# Editing a minibinder against a JAB domain-containing protein

The target was a JAB domain-containing protein from Gemella.

Target sequence: MTKIQVIQLKQEILKEIHINNNTTFSSPDVSGEFFIDYIGKFDREVFAVVGMNVKNKPTYCEICHIGVLDYSPVHFREIFKGAILANSSSIIVSHNHVSGNLKPSNEDIKITKALIEAGELLGINVLDHIIVNDTDYLSLKKDNNNWGGTLW

Starting binder sequence: SNRVPTLDVHELREEGPDTLIIHATLREPVDDDDPDLWKDTTYTLRLFDKDGAFAFELLSEEEIRYTN

Structure prediction before any mutation:
């Protein structure tokens, strides 16, 4: 007799966020403003994801990590677990810099490369990585001067 | 006539505190000039934390191409 264990991973809705009538995350101006409001005022580093359907409409958001990225482990598996469970066609990822400095670190660039590559295998496009503070954002896709080229 | 990629997840399994195993088939169009040509790629991926950073490892991969 062979045993096959059937397991299920489930998501729970923690709360709902209401956004303006312009619901398409098709440019960093829109997604940047969302992430400033969502995570920009945290007093420690927060890593978040928004998933989108094929029409670039946001369908869920999730905070995947709270704490210092260099000091506390970041559960990056949660990014793709959430995206898969929500049937996302694409995601945008974001984190805040408590210092207010928006410049990406070398580690931010390395993590973004790995996320893009894994997303290509999974058919879940990583559309951007948005770095925020309490008032402003930097789009890694848009602002290629910070790493000598574009990741996309 | 669905031209968007689809992901068929066969297994989604957590291992330990930081690892996710994904066994899945990605079905995608191959060529804009031949809309009937499709590719299925079946993966086993290991997503994990390496020295505080996101990493992944391709454990297996098999690809077939076909006309739909």
């Amino acid at each position: 007799m062979t045993k096959i264990q059937v397991i299920q991973l489930k998501q729970e809705i923690l709360k709902e966020i209401h956004i303006n009538n312009n619901t398409t995350f098709s440019s960093p101006d829109v997604s940047g403003e969302f992430f400033i409001d969502y995570i920009g005022k945290f007093d420690r580093e927060v890593f978040a994801v928004v998933g989108m359907n094929v029409k670039n409409k946001p369908t869920y958001c999730e905070i995947c990590h709270i704490g210092v990225l260099d000091y506390s482990p970041v559960h990056f598996r949660e990014i793709f677990k959430g995206a898969i469970l929500a049937n996302s066609s694409s995601i945008i990822v974001s984190h805040n810099h408590v210092s207010g400095n928006l410049k990406p670190s070398n580690e931010d660039i390395k993590i973004t490369k790995a996320l893009i590559e894994a997303g290509e295998l999974l058919g879940i496009n990583v559309l951007d990585h948005i770095i925020v503070n309490d008032t402003d954002y930097l789009s890694l896709k848009k602002d290629n001067n910070n790493w000598g080229g574009t990741l996309w | 006539s669905n031209r968007v990629p689809t992901l068929d997840v066969h297994e989604l399994r957590e291992e330990g505190p930081d690892t996710l195993i994904i066994h899945a088939t990605l079905r995608e169009p191959v060529d804009d000039d031949d809309p009937d040509l499709w590719k299925d790629t079946t993966y086993t991926l290991r997503l994990f934390d390496k020295d505080g950073a996101f990493a992944f490892e391709l454990l297996s991969e098999e690809e077939i191409r076909y006309t739909n």

Every structure and binding outcome described here came from computational prediction, and none was measured.

## Round 1: L59E

In the L59E variant, predicted recognition of the target was far poorer than in the starting design, which served as the first reference. Binder Leu59, on strand 4, had no stable contact with the target, yet with glutamate there the binder could not be placed reliably. The contacts did not explain this loss.

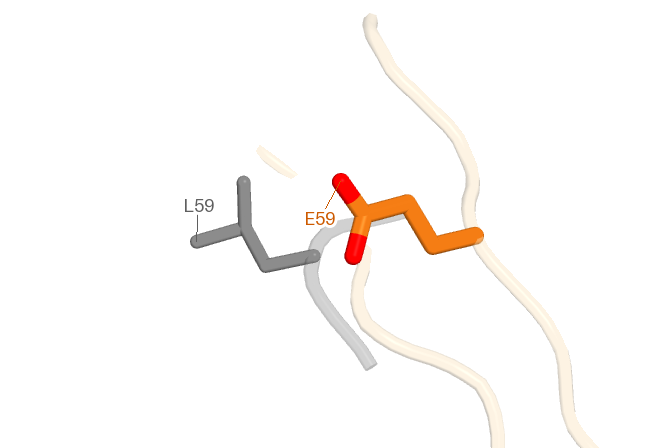
L59E overlaid on the reference pose, with the old side chain gray and the new one orange; target residues, blue in close-ups, were too distant to be drawn. In every panel, a dashed line is a polar contact in that particular model; some don't hold up in repeat predictions, and the text doesn't count them.

## Round 2: F54Q

With F54Q in place, the target was predicted to be engaged less well than by the reference. Binder Phe54, on strand 4, had rested against target Phe76, Phe80, Ala114, Leu115 and Ala118, whereas the glutamine variant had no dependable binding mode. A polar amide was probably a poor substitute for an aromatic ring in such a hydrophobic patch.

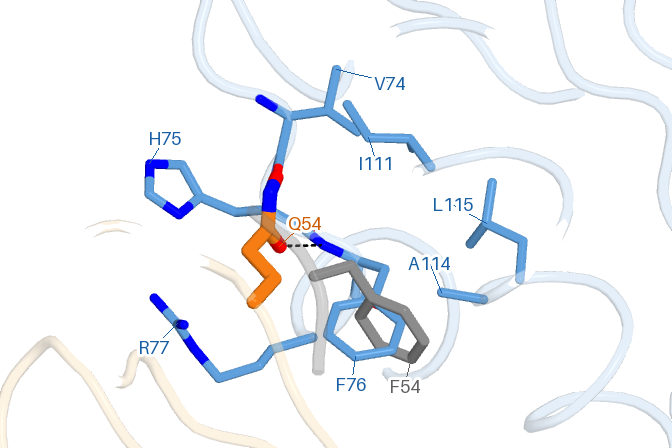
F54Q among target residues including Phe76, Arg77, Ile111, Ala114 and Leu115.

## Round 3: E14R

The computed verdict on E14R was strongly detrimental. Binder Glu14, on strand 1, had formed salt bridges with target Arg77 and Lys81, although it also lay near the like-charged target Glu78. With arginine, the binder's placement became uncertain. Reversing the charge likely turned attraction to the basic residues into repulsion, outweighing any relief near Glu78.

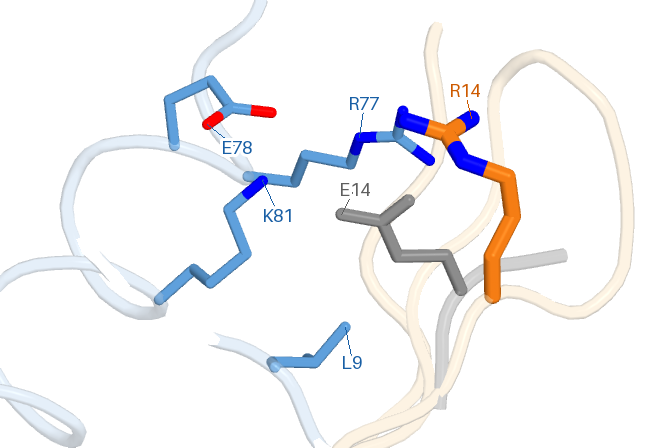
E14R overlaid on the reference pose, with target Leu9, Arg77, Glu78 and Lys81.

## Round 4: D34G

When D34G was applied to the binder, predicted binding went down sharply. Binder Asp34 sat in a loop with no persistent target contact, and the glycine variant yielded no trustworthy complex. Glycine may have loosened the loop, but the contacts themselves offered no explanation.

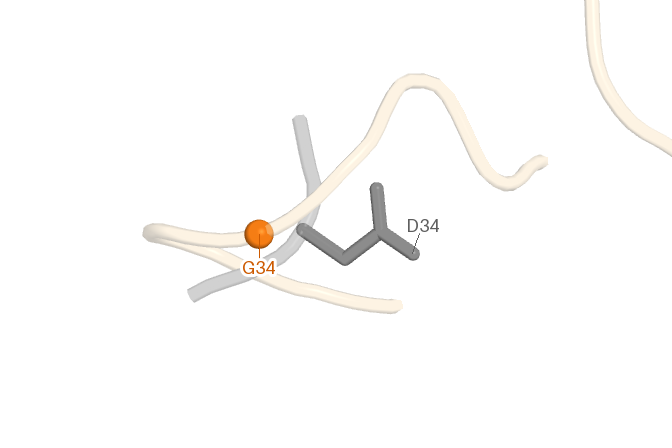
D34G overlaid on the reference pose, with no target residue near enough to draw.

## Round 5: L12I/P17D/F54S

L12I/P17D/F54S was expected to weaken binding greatly. In the reference, binder Leu12 on strand 1 lay against target Leu9, Ile84 and Leu85, binder Pro17 in a loop made a backbone hydrogen bond to target Arg77, and binder Phe54 occupied its hydrophobic patch. The variant had no well-defined pose. Replacing the ring with a small, polar serine was a plausible cause, given round 2, but the three edits could not be separated.

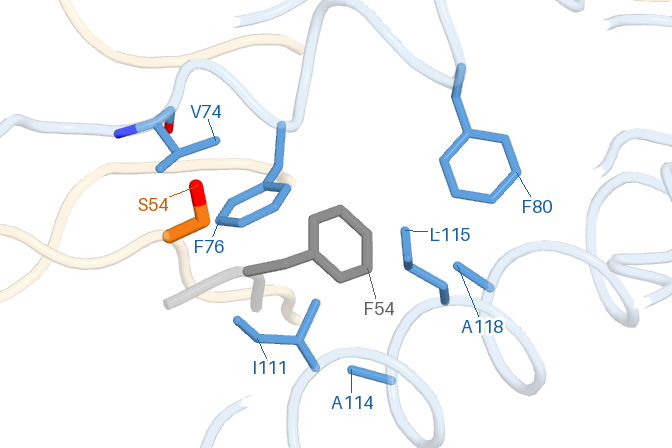
F54S overlaid on the reference pose, with target residues including Phe76, Phe80, Ala114, Leu115 and Ala118.

## Round 6: F56M

Under F56M, the modelled interaction with the target was heavily disfavoured. Binder Phe56, on strand 4, had covered Ala114, Glu117, Ala118 and Leu121 along a target helix, and with methionine no reliable arrangement emerged. Methionine is also hydrophobic, so this surface seemed to need more than a greasy side chain, perhaps a broad, rigid ring lying over the small alanines.

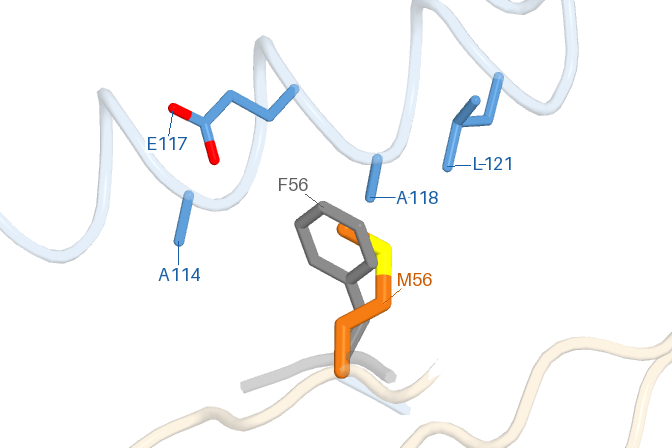
F56M beside target Ala114, Glu117, Ala118 and Leu121.

## Round 7: E14R/D18N/F54R

In the E14R/D18N/F54R variant, predicted recognition of the target was much poorer. Binder Asp18, in a loop, had only grazed target Arg77, while binder Glu14 had supplied salt bridges and Phe54 hydrophobic packing. The variant could not be positioned with confidence. E14R had already been harmful alone, and a charge in the hydrophobic patch was probably unwelcome too. The effect of D18N remained unknown.

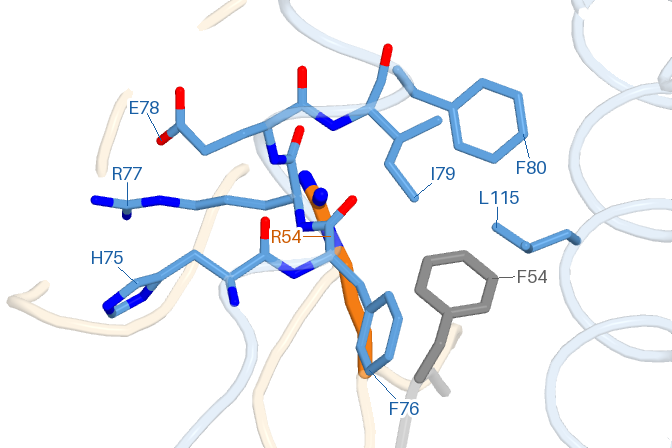
F54R overlaid on the reference pose, with target His75 through Phe80 and Leu115.

## Round 8: L26V

With L26V in place, the target was predicted to be engaged far less well than by the reference. Binder Leu26, on strand 2, had leaned on Gly123 in a target loop, and the valine variant found no convincing pose. Valine is shorter and branches nearer the backbone, so it may have lacked the reach to meet that loop.

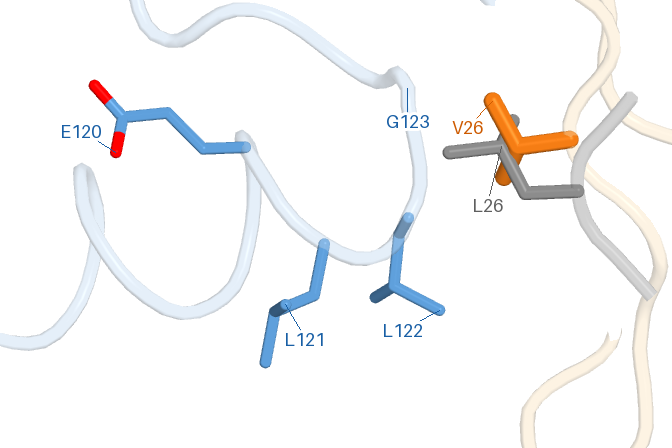
L26V near target Glu120, Leu121, Leu122 and Gly123.

## Round 9: A53E

The computed verdict on A53E was beneficial, and the variant became the reference. Binder Ala53, on strand 4, had only brushed target Ile111, whereas glutamate formed a salt bridge with target Lys110. The gain plausibly came from adding a complementary charge at a little-used position while leaving the neighbouring binder Phe54 in place.

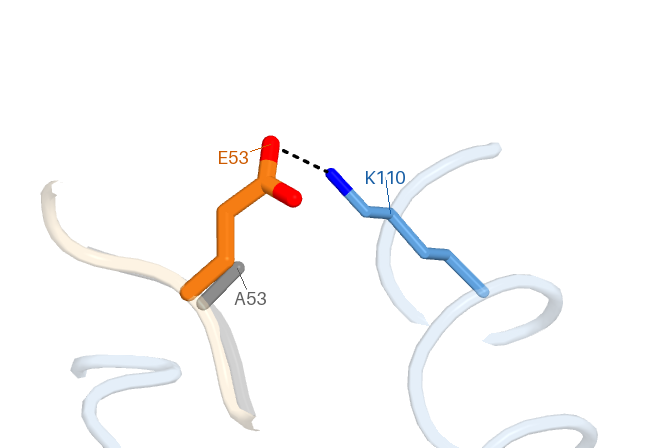
A53E with target Lys110, the previous binder overlaid on the new pose.

## Round 10: P17D/D18N/Y43R

When P17D/D18N/Y43R was applied, predicted binding went up, and these edits joined A53E in the reference. In the binder loop, Asp17 kept the backbone hydrogen bond to target Arg77. Binder Asn18 still grazed that arginine, though it lost the faint contacts Asp18 had with target Pro73 and Val74.

On strand 3, binder Arg43 retained the tyrosine's hydrogen bond to the backbone of target Leu121 and also lay against that residue, which Tyr43 had done at the start but not in the latest reference. Binder Leu26 gained contact with target Leu122. Arginine can donate hydrogen bonds with its tip while packing with its aliphatic stem, which may have helped, but no single edit could be credited.

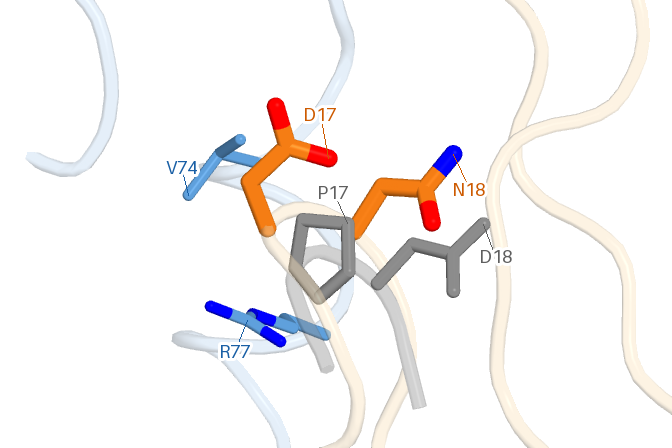
P17D/D18N beside target Val74 and Arg77.

## Round 11: F56I

F56I was expected to weaken binding severely. Binder Phe56 in the reference touched target Glu117, Ala118 and Leu121. Isoleucine held on to Ala118 and Leu121 but lost Glu117. As with methionine, an aliphatic side chain apparently could not cover the helix as the ring did.

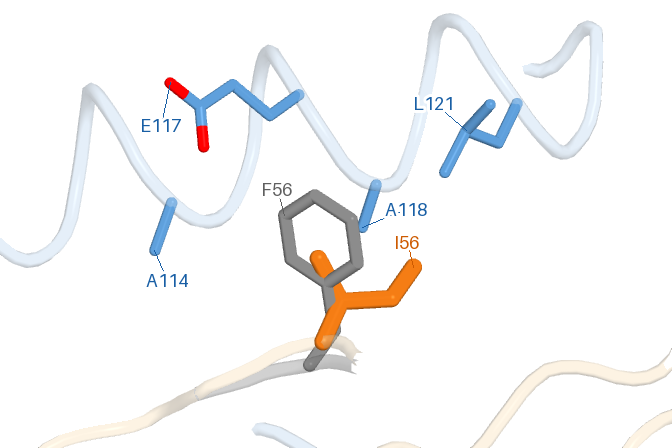
F56I facing target Ala114, Glu117, Ala118 and Leu121.

## Round 12: G16R/L26W/G52I

Under G16R/L26W/G52I, the modelled interaction was strongly disfavoured. In the binder's loops, Gly16 had lightly touched target Arg77, and Gly52 had skimmed target Tyr71 and Phe76. Binder Leu26 had sat against target Leu122 and Gly123. No credible pose survived the edits. Tryptophan may have been too bulky, arginine may have repelled target Arg77, or the loops may have needed glycine's backbone freedom; this round could not distinguish among them.

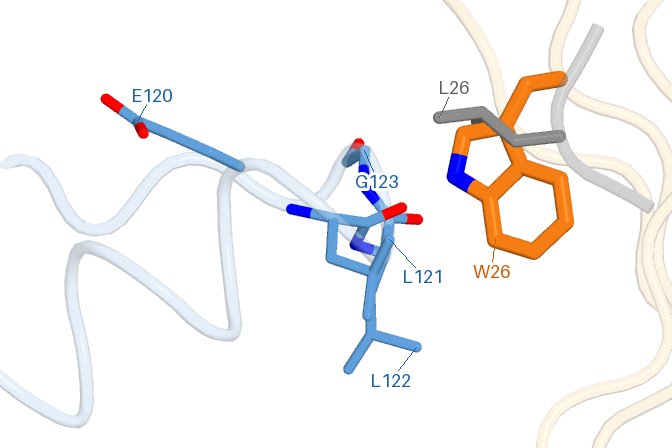
L26W near target Glu120, Leu121, Leu122 and Gly123.

## Round 13: L12N/N18Y/R43V

In the L12N/N18Y/R43V variant, predicted recognition was far poorer. Binder Leu12 had contacted target Leu9, Ile84 and Leu85, binder Asn18 had brushed target Arg77, and binder Arg43 had engaged target Leu121. The variant's placement was too uncertain to read contacts from. Asparagine is ill suited to nonpolar neighbours, and a valine side chain cannot donate a hydrogen bond, so either could have contributed, as could the larger tyrosine.

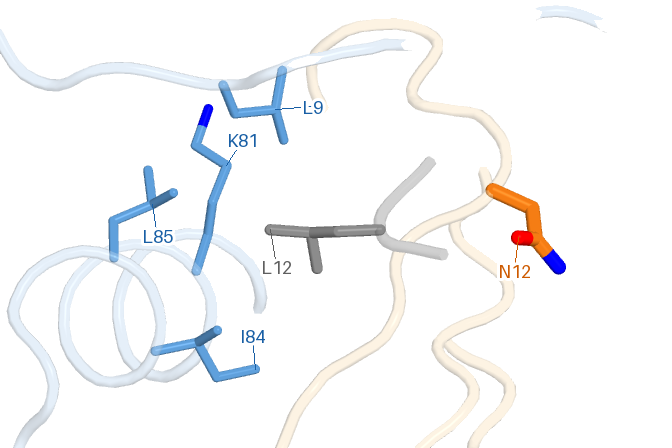
L12N overlaid on the reference pose, with target Leu9, Lys81, Ile84 and Leu85.

## Round 14: F56A

With F56A in place, modelled engagement of the target was much worse than with the reference. Binder Ala56 reached only target Ala118, giving up Glu117 and Leu121. Elsewhere, binder Leu7 and Leu26 lost target Leu122, and binder Arg43 no longer lay against target Leu121. New contacts from binder Leu7 to target Ile124 and from binder Val9 to target Ile84 did not compensate. The ring therefore appeared to help seat other parts of the binder as well.

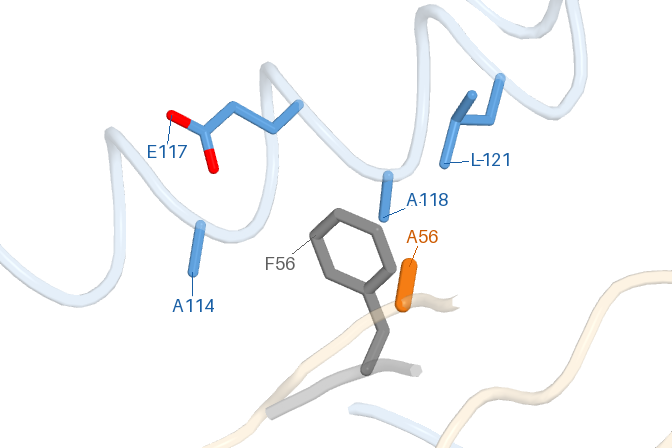
F56A opposite target Ala114, Glu117, Ala118 and Leu121.

## Round 15: L20D

The computed verdict on L20D was detrimental. Binder Leu20, on strand 2, had rested against target Arg77 and Lys81. Aspartate formed salt bridges with both and still lay against Lys81, but it brought a negative charge close to target Glu78.

Binder Leu12 shifted from target Ile84 and Leu85 to Lys81, a backbone hydrogen bond to target Arg77 passed from binder Thr19 to Asn18, and binder Phe54 gained contact with that arginine. The new salt bridges probably did not repay the repulsion, the lost hydrophobic packing and the cost of stripping water from a carboxylate.

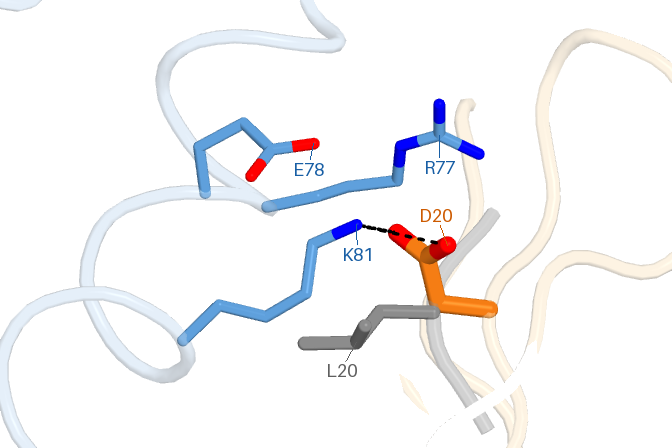
L20D among target Arg77, Glu78 and Lys81.

## Round 16: L47F

When L47F was applied, predicted binding rose, and the edit was carried into the reference. Binder Leu47, on strand 3, had reached only target Phe80. Phenylalanine kept that contact and added target Arg77, Ala118 and Leu122, suggesting that the larger ring filled space between the target's helices.

Binder Asn18 gained a hydrogen bond to target Arg77, while binder Asp49 settled against that residue and hydrogen bonded to its backbone. The improvement came even though binder Leu12 lost target Leu85, and target Arg77 lost its contact with binder Leu20 and its hydrogen bond with binder Thr19.

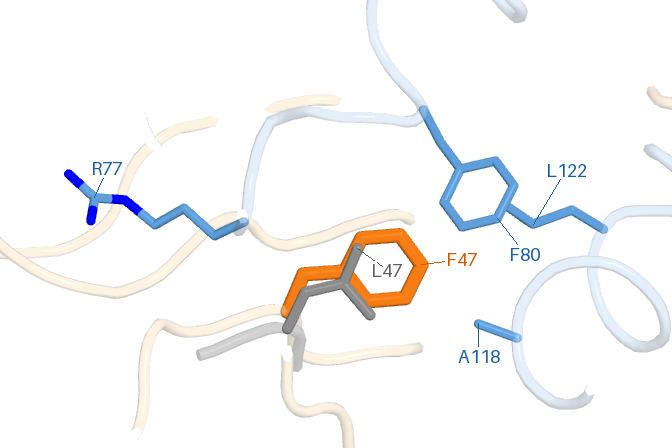
L47F with target Arg77, Phe80, Ala118 and Leu122.

## Round 17: E11Q/D17N/D49S

E11Q/D17N/D49S was expected to weaken binding greatly. Binder position 11, on strand 1, had no lasting target contact before or after. Binder Asn17 lost the backbone hydrogen bond to target Arg77 and merely grazed target Val74. Binder Asp49, on strand 3, had lain against target Phe76 and Arg77, hydrogen bonded to their backbones and formed a salt bridge with Arg77; serine instead touched target Pro73.

Binder Asn18 also lost its hydrogen bond to target Arg77, and binder Phe47 lost target Arg77 and Phe80. Binder Glu14 regained packing and a salt bridge with that arginine, and binder Val4 met target Val54, but these were not enough. Disruption around target Arg77 was a likely cause, although no edit was tested alone.

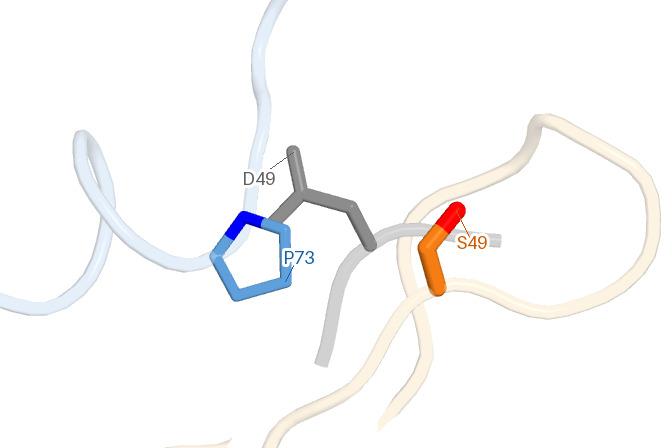
D49S with target Pro73, the previous binder overlaid on the new pose.

## The final design

The best design was the round 16 variant, carrying P17D/D18N/Y43R/L47F/A53E. It was predicted to bind far better than the starting design, with a confidently modelled interface.

Final binder sequence: SNRVPTLDVHELREEGDNTLIIHATLREPVDDDDPDLWKDTTRTLRFFDKDGEFAFELLSEEEIRYTN

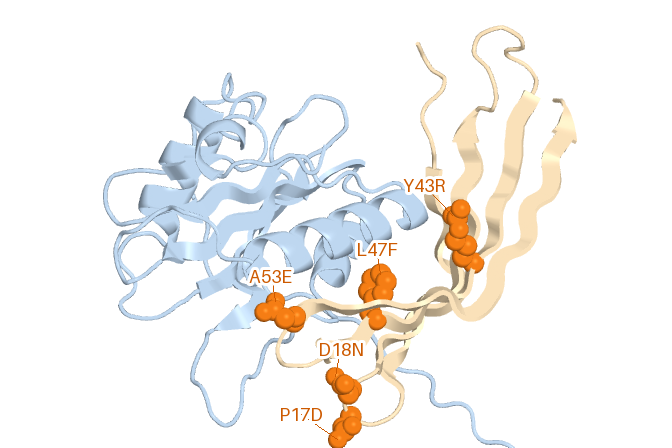
The whole final complex, with the target pale blue, the binder pale orange and the side chains that differ from the start as orange spheres.

## What this target wants from a binder

The predictions favoured an aromatic centre at binder positions 47, 54 and 56, covering the hydrophobic surface around target Phe76, Phe80, Ala114, Ala118, Leu121 and Leu122. Phenylalanine beat leucine at 47, glutamine at 54, and methionine, isoleucine and alanine at 56. Around this centre, binder Leu7, Val9, Ile22, Leu26 and Leu45 supplied aliphatic packing, and Arg43 hydrogen bonded to the backbone of target Leu121.

They also favoured well-placed polar partners for the target's basic residues. In the final model, binder Glu14 paired with target Lys81, and binder Asp17, Asn18 and Asp49 held target Arg77. At binder position 20, however, leucine was preferred to aspartate. Glutamate helped at binder position 53, though its salt bridge to target Lys110 was absent from the final model, where it lay near the like-charged target Glu107, so the reason remained uncertain.

The predictions argued against removing the central rings, reversing the charge of binder Glu14, shortening binder Leu26 or neutralising binder Glu11, Asp17 and Asp49 together. They also warned against assuming that positions without target contacts were free to change, since L59E and D34G each caused a large predicted loss.